# Nanobody interface with an Aureoumbra lagunensis lipocalin-like protein

The target is a lipocalin/cytosolic fatty-acid binding domain-containing protein from Aureoumbra lagunensis, possibly a single domain of it. The site combines a helical stretch with neighbouring strands and loops. All structures and binding outcomes here are computed, and none has been measured.

Target sequence: MSDPSYIIGTWRSVAHDGEMDKFFTERGIPFPIRKILTLMADHGEVIFEIKNNELVETEVGTFKNTVKEGRPLDGTKVPFVAPDGVKGMTYYEFSDGMIKIIEVVTEDDQVIHEFKQEGDKVIRKISNSKSGTFFTITLARK

Starting nanobody (VHH): EVQLVESGGGLVQAGGSLRLSCVASGITDPSLINAWYRQPPGNERDWVATISQRYTAYADSVKGRFTVSRDNAKNTLYLQMNSLEPEDTATYYCWDFRYKIWGQGTLVTVSS

Computed backbone of the complex, before any changes:
Amino acid sequence: MSDPSYIIGTWRSVAHDGEMDKFFTERGIPFPIRKILTLMADHGEVIFEIKNNELVETEVGTFKNTVKEGRPLDGTKVPFVAPDGVKGMTYYEFSDGMIKIIEVVTEDDQVIHEFKQEGDKVIRKISNSKSGTFFTITLARK
Amino acid sequence: EVQLVESGGGLVQAGGSLRLSCVASGITDPSLINAWYRQPPGNERDWVATISQRYTAYADSVKGRFTVSRDNAKNTLYLQMNSLEPEDTATYYCWDFRYKIWGQGTLVTVSS
Repeated sequence: MSDPSYIIGTWRSVAHDGEMDKFFTERGIPFPIRKILTLMADHGEVIFEIKNNELVETEVGTFKNTVKEGRPLDGTKVPFVAPDGVKGMTYYEFSDGMIKIIEVVTEDDQVIHEFKQEGDKVIRKISNSKSGTFFTITLARK
Repeated sequence: EVQLVESGGGLVQAGGSLRLSCVASGITDPSLINAWYRQPPGNERDWVATISQRYTAYADSVKGRFTVSRDNAKNTLYLQMNSLEPEDTATYYCWDFRYKIWGQGTLVTVSS
């Protein structure tokens, strides 16, 4: 289907831009939590791996890591549970020359992650499909 | 069933200290994002502090006096409250981000 190899490795979040607070507000995240999420966006760490023909994302924590559901590279949709407990389906896609991860809560309510290569960095664009509201996180290799 | 139980409230003189605890039970998939809120008598529930694995945040009215912490192995959330003022009088509640649940509350009364 595609070559996701450019995303493999350990990445550190070094900057963010765009309408992050508006995005989280639209997702129903309370103000106190949005303050914490903004801090995470500038200082977080993520690991991407290919295991058993699935793209696996691990969010690094100080006490425990969160290994997200592996997303088959053939685009098969799998169940997921968001950090706030919202349930949905998620899948891998390669289009427009880049990796995309789509999280589907309902047919009309999706969160789209797009990973664009920019030199030695990757720009992760996170958008609300319904409103078009988005923000970006700049990832640098650790 | 996931439950949150607060404890440690009581009557304290202004300038004093208290440590609140919130024990979570029935959790198999902890979010590790929790908050303390408080409800002063006759008022709405106000945010006090939030904790995640990496970060804490505080309401301006409690910065420097209150400290939120968590013992992840015991699923227990703490609020250390120092330099208490009569305006801190409230029922204090813990809250879990993933399960969107509240505890029953623990009353803190700060007398002059």

Numbering is sequential along each chain. All substitutions are in the binder, and each mutant is built from and compared with the current lead, initially the starting nanobody.

## CDR1 and CDR2 along the helix

Tyr55Phe alters a CDR2 residue resting on target Leu39, Met40 and His43. The mutant is a better predicted binder and becomes the current lead. Phe55 keeps these contacts and adds target Gly44, while binder Arg54 gains a salt bridge to target Glu45. This largely nonpolar patch probably suits a ring without a hydroxyl.

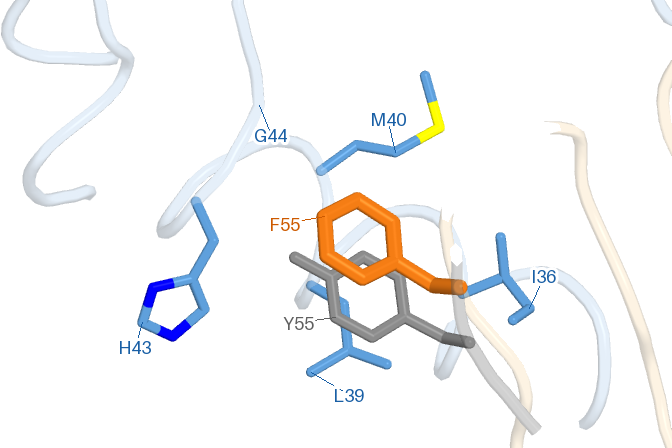
Tyr55Phe beside target Leu39, Met40, His43 and Gly44, with the old side chain gray, the new one orange and target residues blue. These views use one predicted model apiece and draw its polar contacts as dashes; some don't hold up in repeat predictions, and the text doesn't count them.

Leu32Tyr + Ala57Val changes a CDR1 contact with target Thr66 and Pro83 and a CDR2 contact with target Lys35. Predicted affinity is higher, so both are carried forward. Tyr32 packs against and hydrogen-bonds to target Lys64, and Val57 extends to target Ile36. Either could account for the gain.

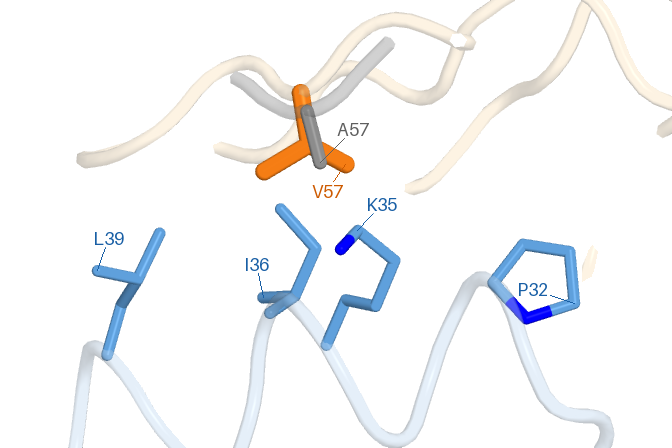
Ala57Val beside target Pro32, Lys35, Ile36 and Leu39.

Gln53Trp + Phe55Trp + Trp95Leu replaces residues touching, respectively, the target's Thr62, Lys64 and Thr66, its Leu39 patch and its Ile33. The mutant comes out behind in the prediction. Both new tryptophans reach target Ile36, but Leu95 in CDR3 has no steady partner and binder Tyr32 leaves target Lys64. These losses may outweigh the added packing.

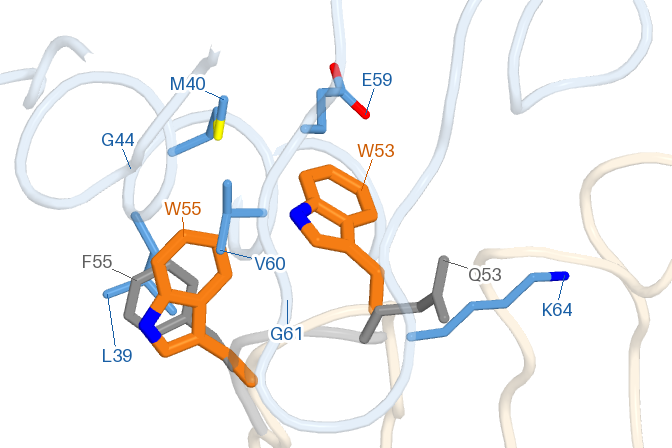
Gln53Trp + Phe55Trp among target Leu39, Met40, Glu59 and Lys64.

Phe55Asp puts a carboxylate where the ring meets target Leu39, Met40 and His43. It is predicted to impair binding. Asp55 touches only target Ile36 and Leu39, and binder Arg54 loses its salt bridge. The short side chain probably cannot replace the ring's broad face.

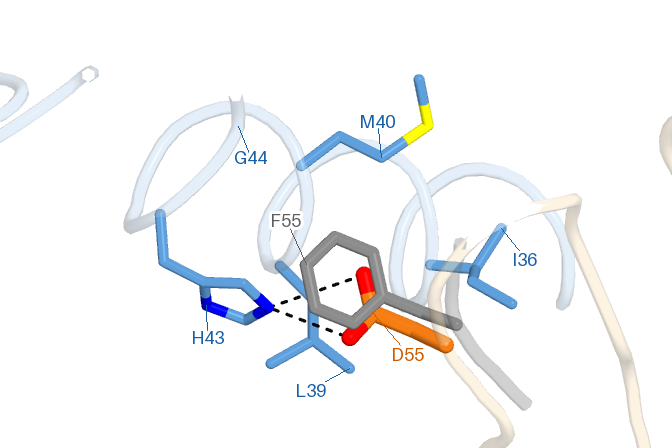
Phe55Asp beside target Ile36, Leu39, Met40 and His43.

## CDR3 and CDR2 on either side of the helix

In Thr56Arg + Phe97Thr, the original CDR2 threonine grazes target Ile36, and the CDR3 phenylalanine lies against target Ile33, Pro83 and Asp84. Predicted affinity is much lower. Arg56 finds no steady contact, and Thr97 retains only target Ile33. Losing the bridge from helix to loop is a plausible cause, though the arginine may contribute.

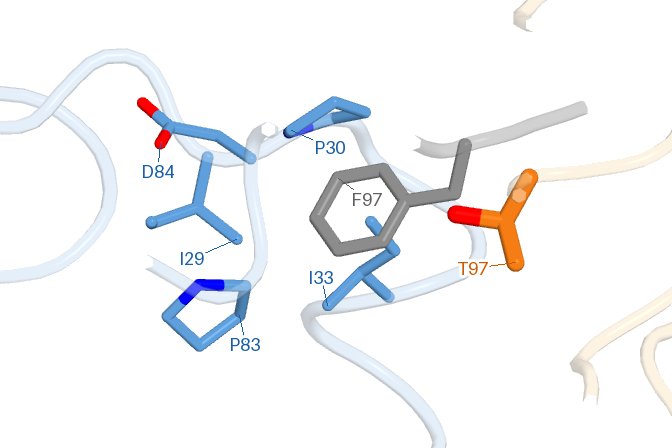
Phe97Thr beside target Ile33, Pro83 and Asp84.

Phe55Asp + Thr56Ala removes the ring from the target's Leu39 patch and shortens the residue skimming target Ile36. This is a poorer predicted binder. Asp55 hydrogen-bonds to target His43 but misses Met40, and Ala56 remains marginal. As aspartate alone also falls behind, the missing ring is the likelier cause.

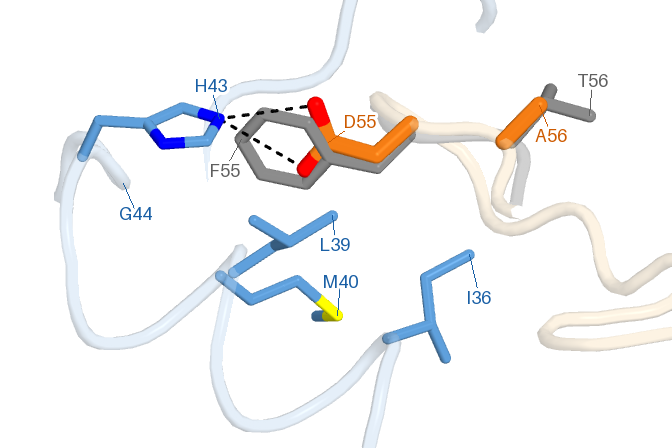
Phe55Asp + Thr56Ala near target Ile36, Leu39, Met40 and His43.

Arg98Trp replaces a CDR3 arginine that packs against target Pro83 and hydrogen-bonds to the backbone of target Ala82 and Pro83. The mutant falls far behind in the prediction. Trp98 holds no steady contact, suggesting that this loop favors a flexible hydrogen-bond donor over bulk.

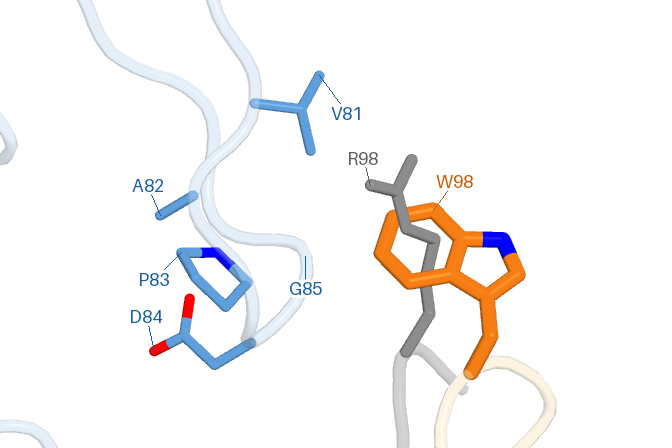
Arg98Trp beside target Ala82, Pro83 and Asp84.

Phe97Met exchanges the ring touching target Ile33, Pro83 and Asp84 for a flexible chain. It is predicted to impair binding severely. Met97 keeps the same partners, so its contacts do not explain the drop. A rigid ring may fit better, and binder Tyr32 and Gln53 also slip off target Lys64.

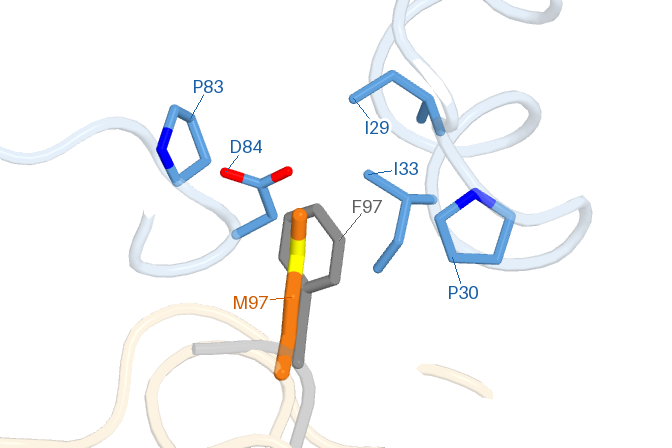
Phe97Met beside target Ile33, Pro83 and Asp84.

Ser52Asp + Lys100Ser changes a CDR2 serine touching target Ile36 and a CDR3 lysine bonded to the backbone of target Asp84. The result is a much poorer predicted binder. Asp52 stays against Ile36, while Ser100 loses steady contact. Charge beside a nonpolar residue and the missing hydrogen bond could each be costly.

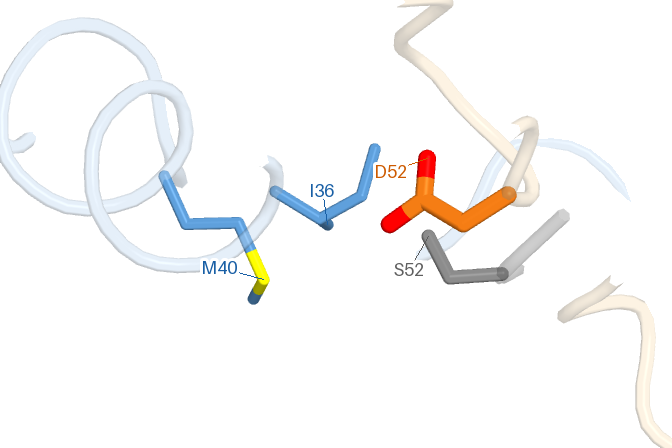
Ser52Asp beside target Ile36 and Met40.

## The patches at target Leu39 and Pro83

Phe55Asn + Phe97Lys puts polar side chains in place of the rings on target Leu39, Met40 and His43 and on target Ile33, Pro83 and Asp84. Predicted affinity is far lower. No reliable binding pose emerges, so the new contacts are unknown. Stripping both patches of their rings may be the cause.

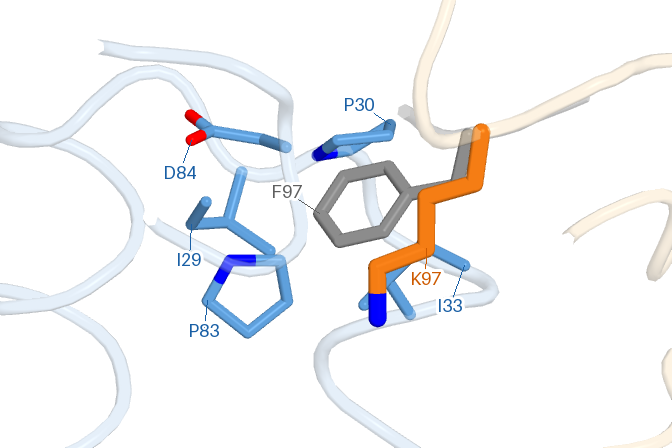
Phe97Lys, laid onto the earlier design's pose, near target Ile33, Pro83 and Asp84.

Phe55Met offers target Leu39, Met40 and His43 a flexible nonpolar chain instead of their ring. The mutant comes out far behind in the prediction. Its placement is uncertain, but the result suggests that hydrophobicity alone is insufficient.

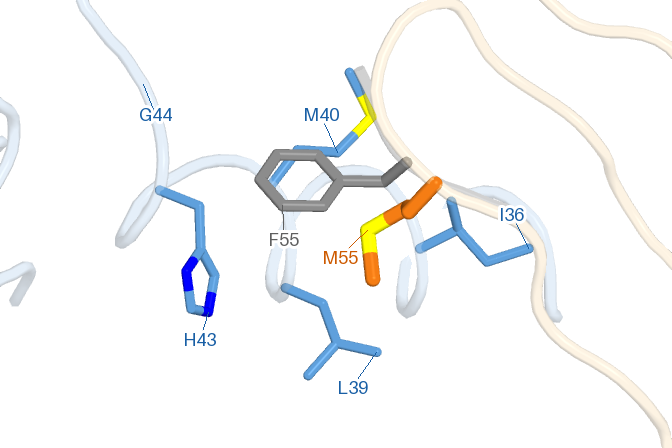
Phe55Met near target Leu39, Met40 and His43.

Phe55Ile + Arg98Asn alters both the ring on the target's Leu39 patch and the arginine gripping target Ala82 and Pro83. The pair is predicted to impair binding greatly. With no trustworthy pose, the effects cannot be separated, although other substitutions show both positions to be sensitive.

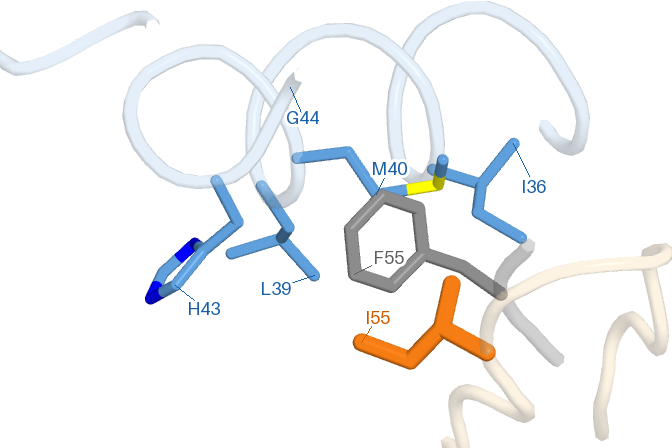
Phe55Ile near target Leu39, Met40 and His43.

Phe55Leu replaces the same ring, against target Leu39, Met40 and His43, with a branched chain. It is a far poorer predicted binder, and its pose is unresolved. Aromatic shape seems to matter, though the contacts do not explain why aspartate does less harm than leucine or methionine.

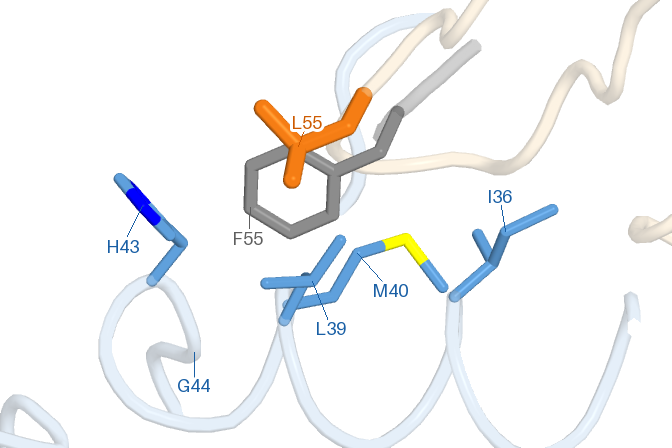
Phe55Leu near target Leu39, Met40 and His43.

## The strand and loop around target Thr62

Tyr32Arg + Gln53Leu + Arg54Gly changes three polar contacts. The tyrosine bonds to target Lys64 and the glutamine to target Thr62 and Thr66. The arginine pairs with target Glu45, bonds to the backbone of His43 and Val60, and touches Met40 and Gly44. Predicted affinity is much lower. The complex cannot be modelled with confidence, perhaps because so much hydrogen bonding is disturbed at once.

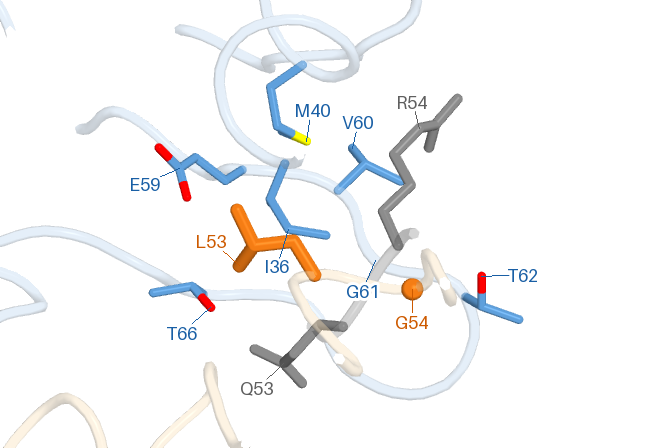
Gln53Leu + Arg54Gly, laid onto the earlier design's pose, near target Met40, Val60, Thr62 and Thr66.

Arg54Gln changes only the arginine that bonds to target Glu45, His43 and Val60. This mutant comes out behind in the prediction. Gln54 packs against target Met40, Val60 and Gly61 but forms neither the salt bridge nor the hydrogen bonds, suggesting that arginine's reach and charged tip are useful.

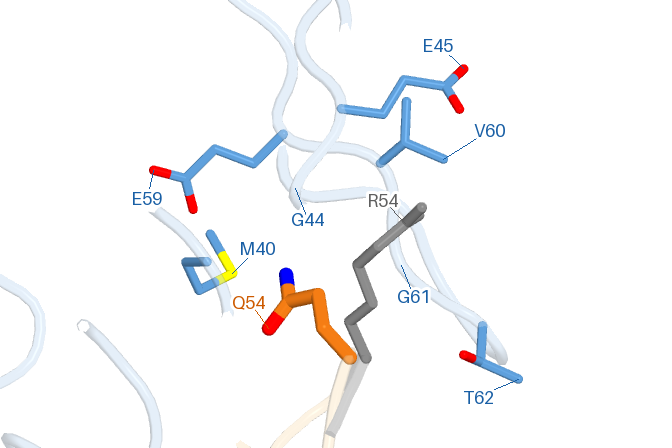
Arg54Gln beside target Met40, Glu45, Val60 and Gly61.

## The surface around target Ile33

Asn34Ile + Thr56Ala + Phe97Trp changes a CDR1 residue with no steady target contact, the threonine grazing target Ile36, and the ring on target Ile33, Pro83 and Asp84. It is predicted to improve binding and becomes the current lead. Trp97 keeps those partners and adds target Ile29, while Ile34 makes no steady contact and Ala56 remains marginal. Binder Ile33 gains target Ile33 and Ile36, and binder Pro30 replaces Tyr32 against target Lys64. The larger ring plausibly helps, but no mutant isolates it.

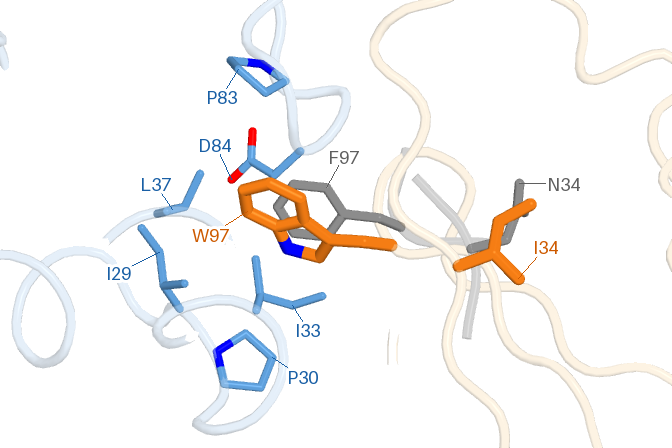
Phe97Trp + Asn34Ile near target Ile29, Ile33, Pro83 and Asp84.

## What the predictions favor

The best design carries Leu32Tyr + Asn34Ile + Tyr55Phe + Thr56Ala + Ala57Val + Phe97Trp. It is a far better predicted binder than the start, with a confidently modelled interface.

Best design: EVQLVESGGGLVQAGGSLRLSCVASGITDPSYIIAWYRQPPGNERDWVATISQRFAVYADSVKGRFTVSRDNAKNTLYLQMNSLEPEDTATYYCWDWRYKIWGQGTLVTVSS

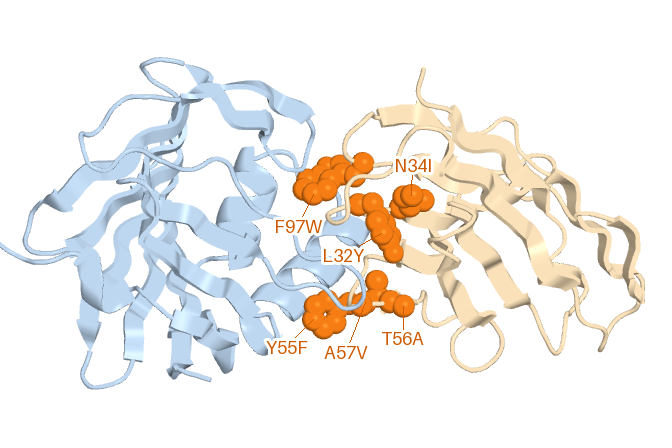
The whole final complex, with the target pale blue, the binder pale orange and side chains that differ from the start as orange spheres.

The predictions favor two aromatic anchors on the binder: phenylalanine at 55 against target Leu39, Met40 and His43, and tryptophan or phenylalanine at 97 between target Ile33 and Pro83. Binder Ile33, Trp47, Val57 and Trp95 supply further nonpolar packing along the helix.

At the edges, the modelled interface relies on hydrogen bonds to the target's backbone: binder Gln53 to Thr62, Phe63 and Lys64, Arg54 to His43, Arg98 to Ala82, and Lys100 to Asp84. Single substitutions support keeping both arginines, while the evidence for Gln53, Trp95 and Lys100 comes only from combinations.

The predictions disfavor nonaromatic side chains at either anchor, even hydrophobic ones, as well as tryptophan at binder position 98 and, less certainly, a negative charge beside target Ile36.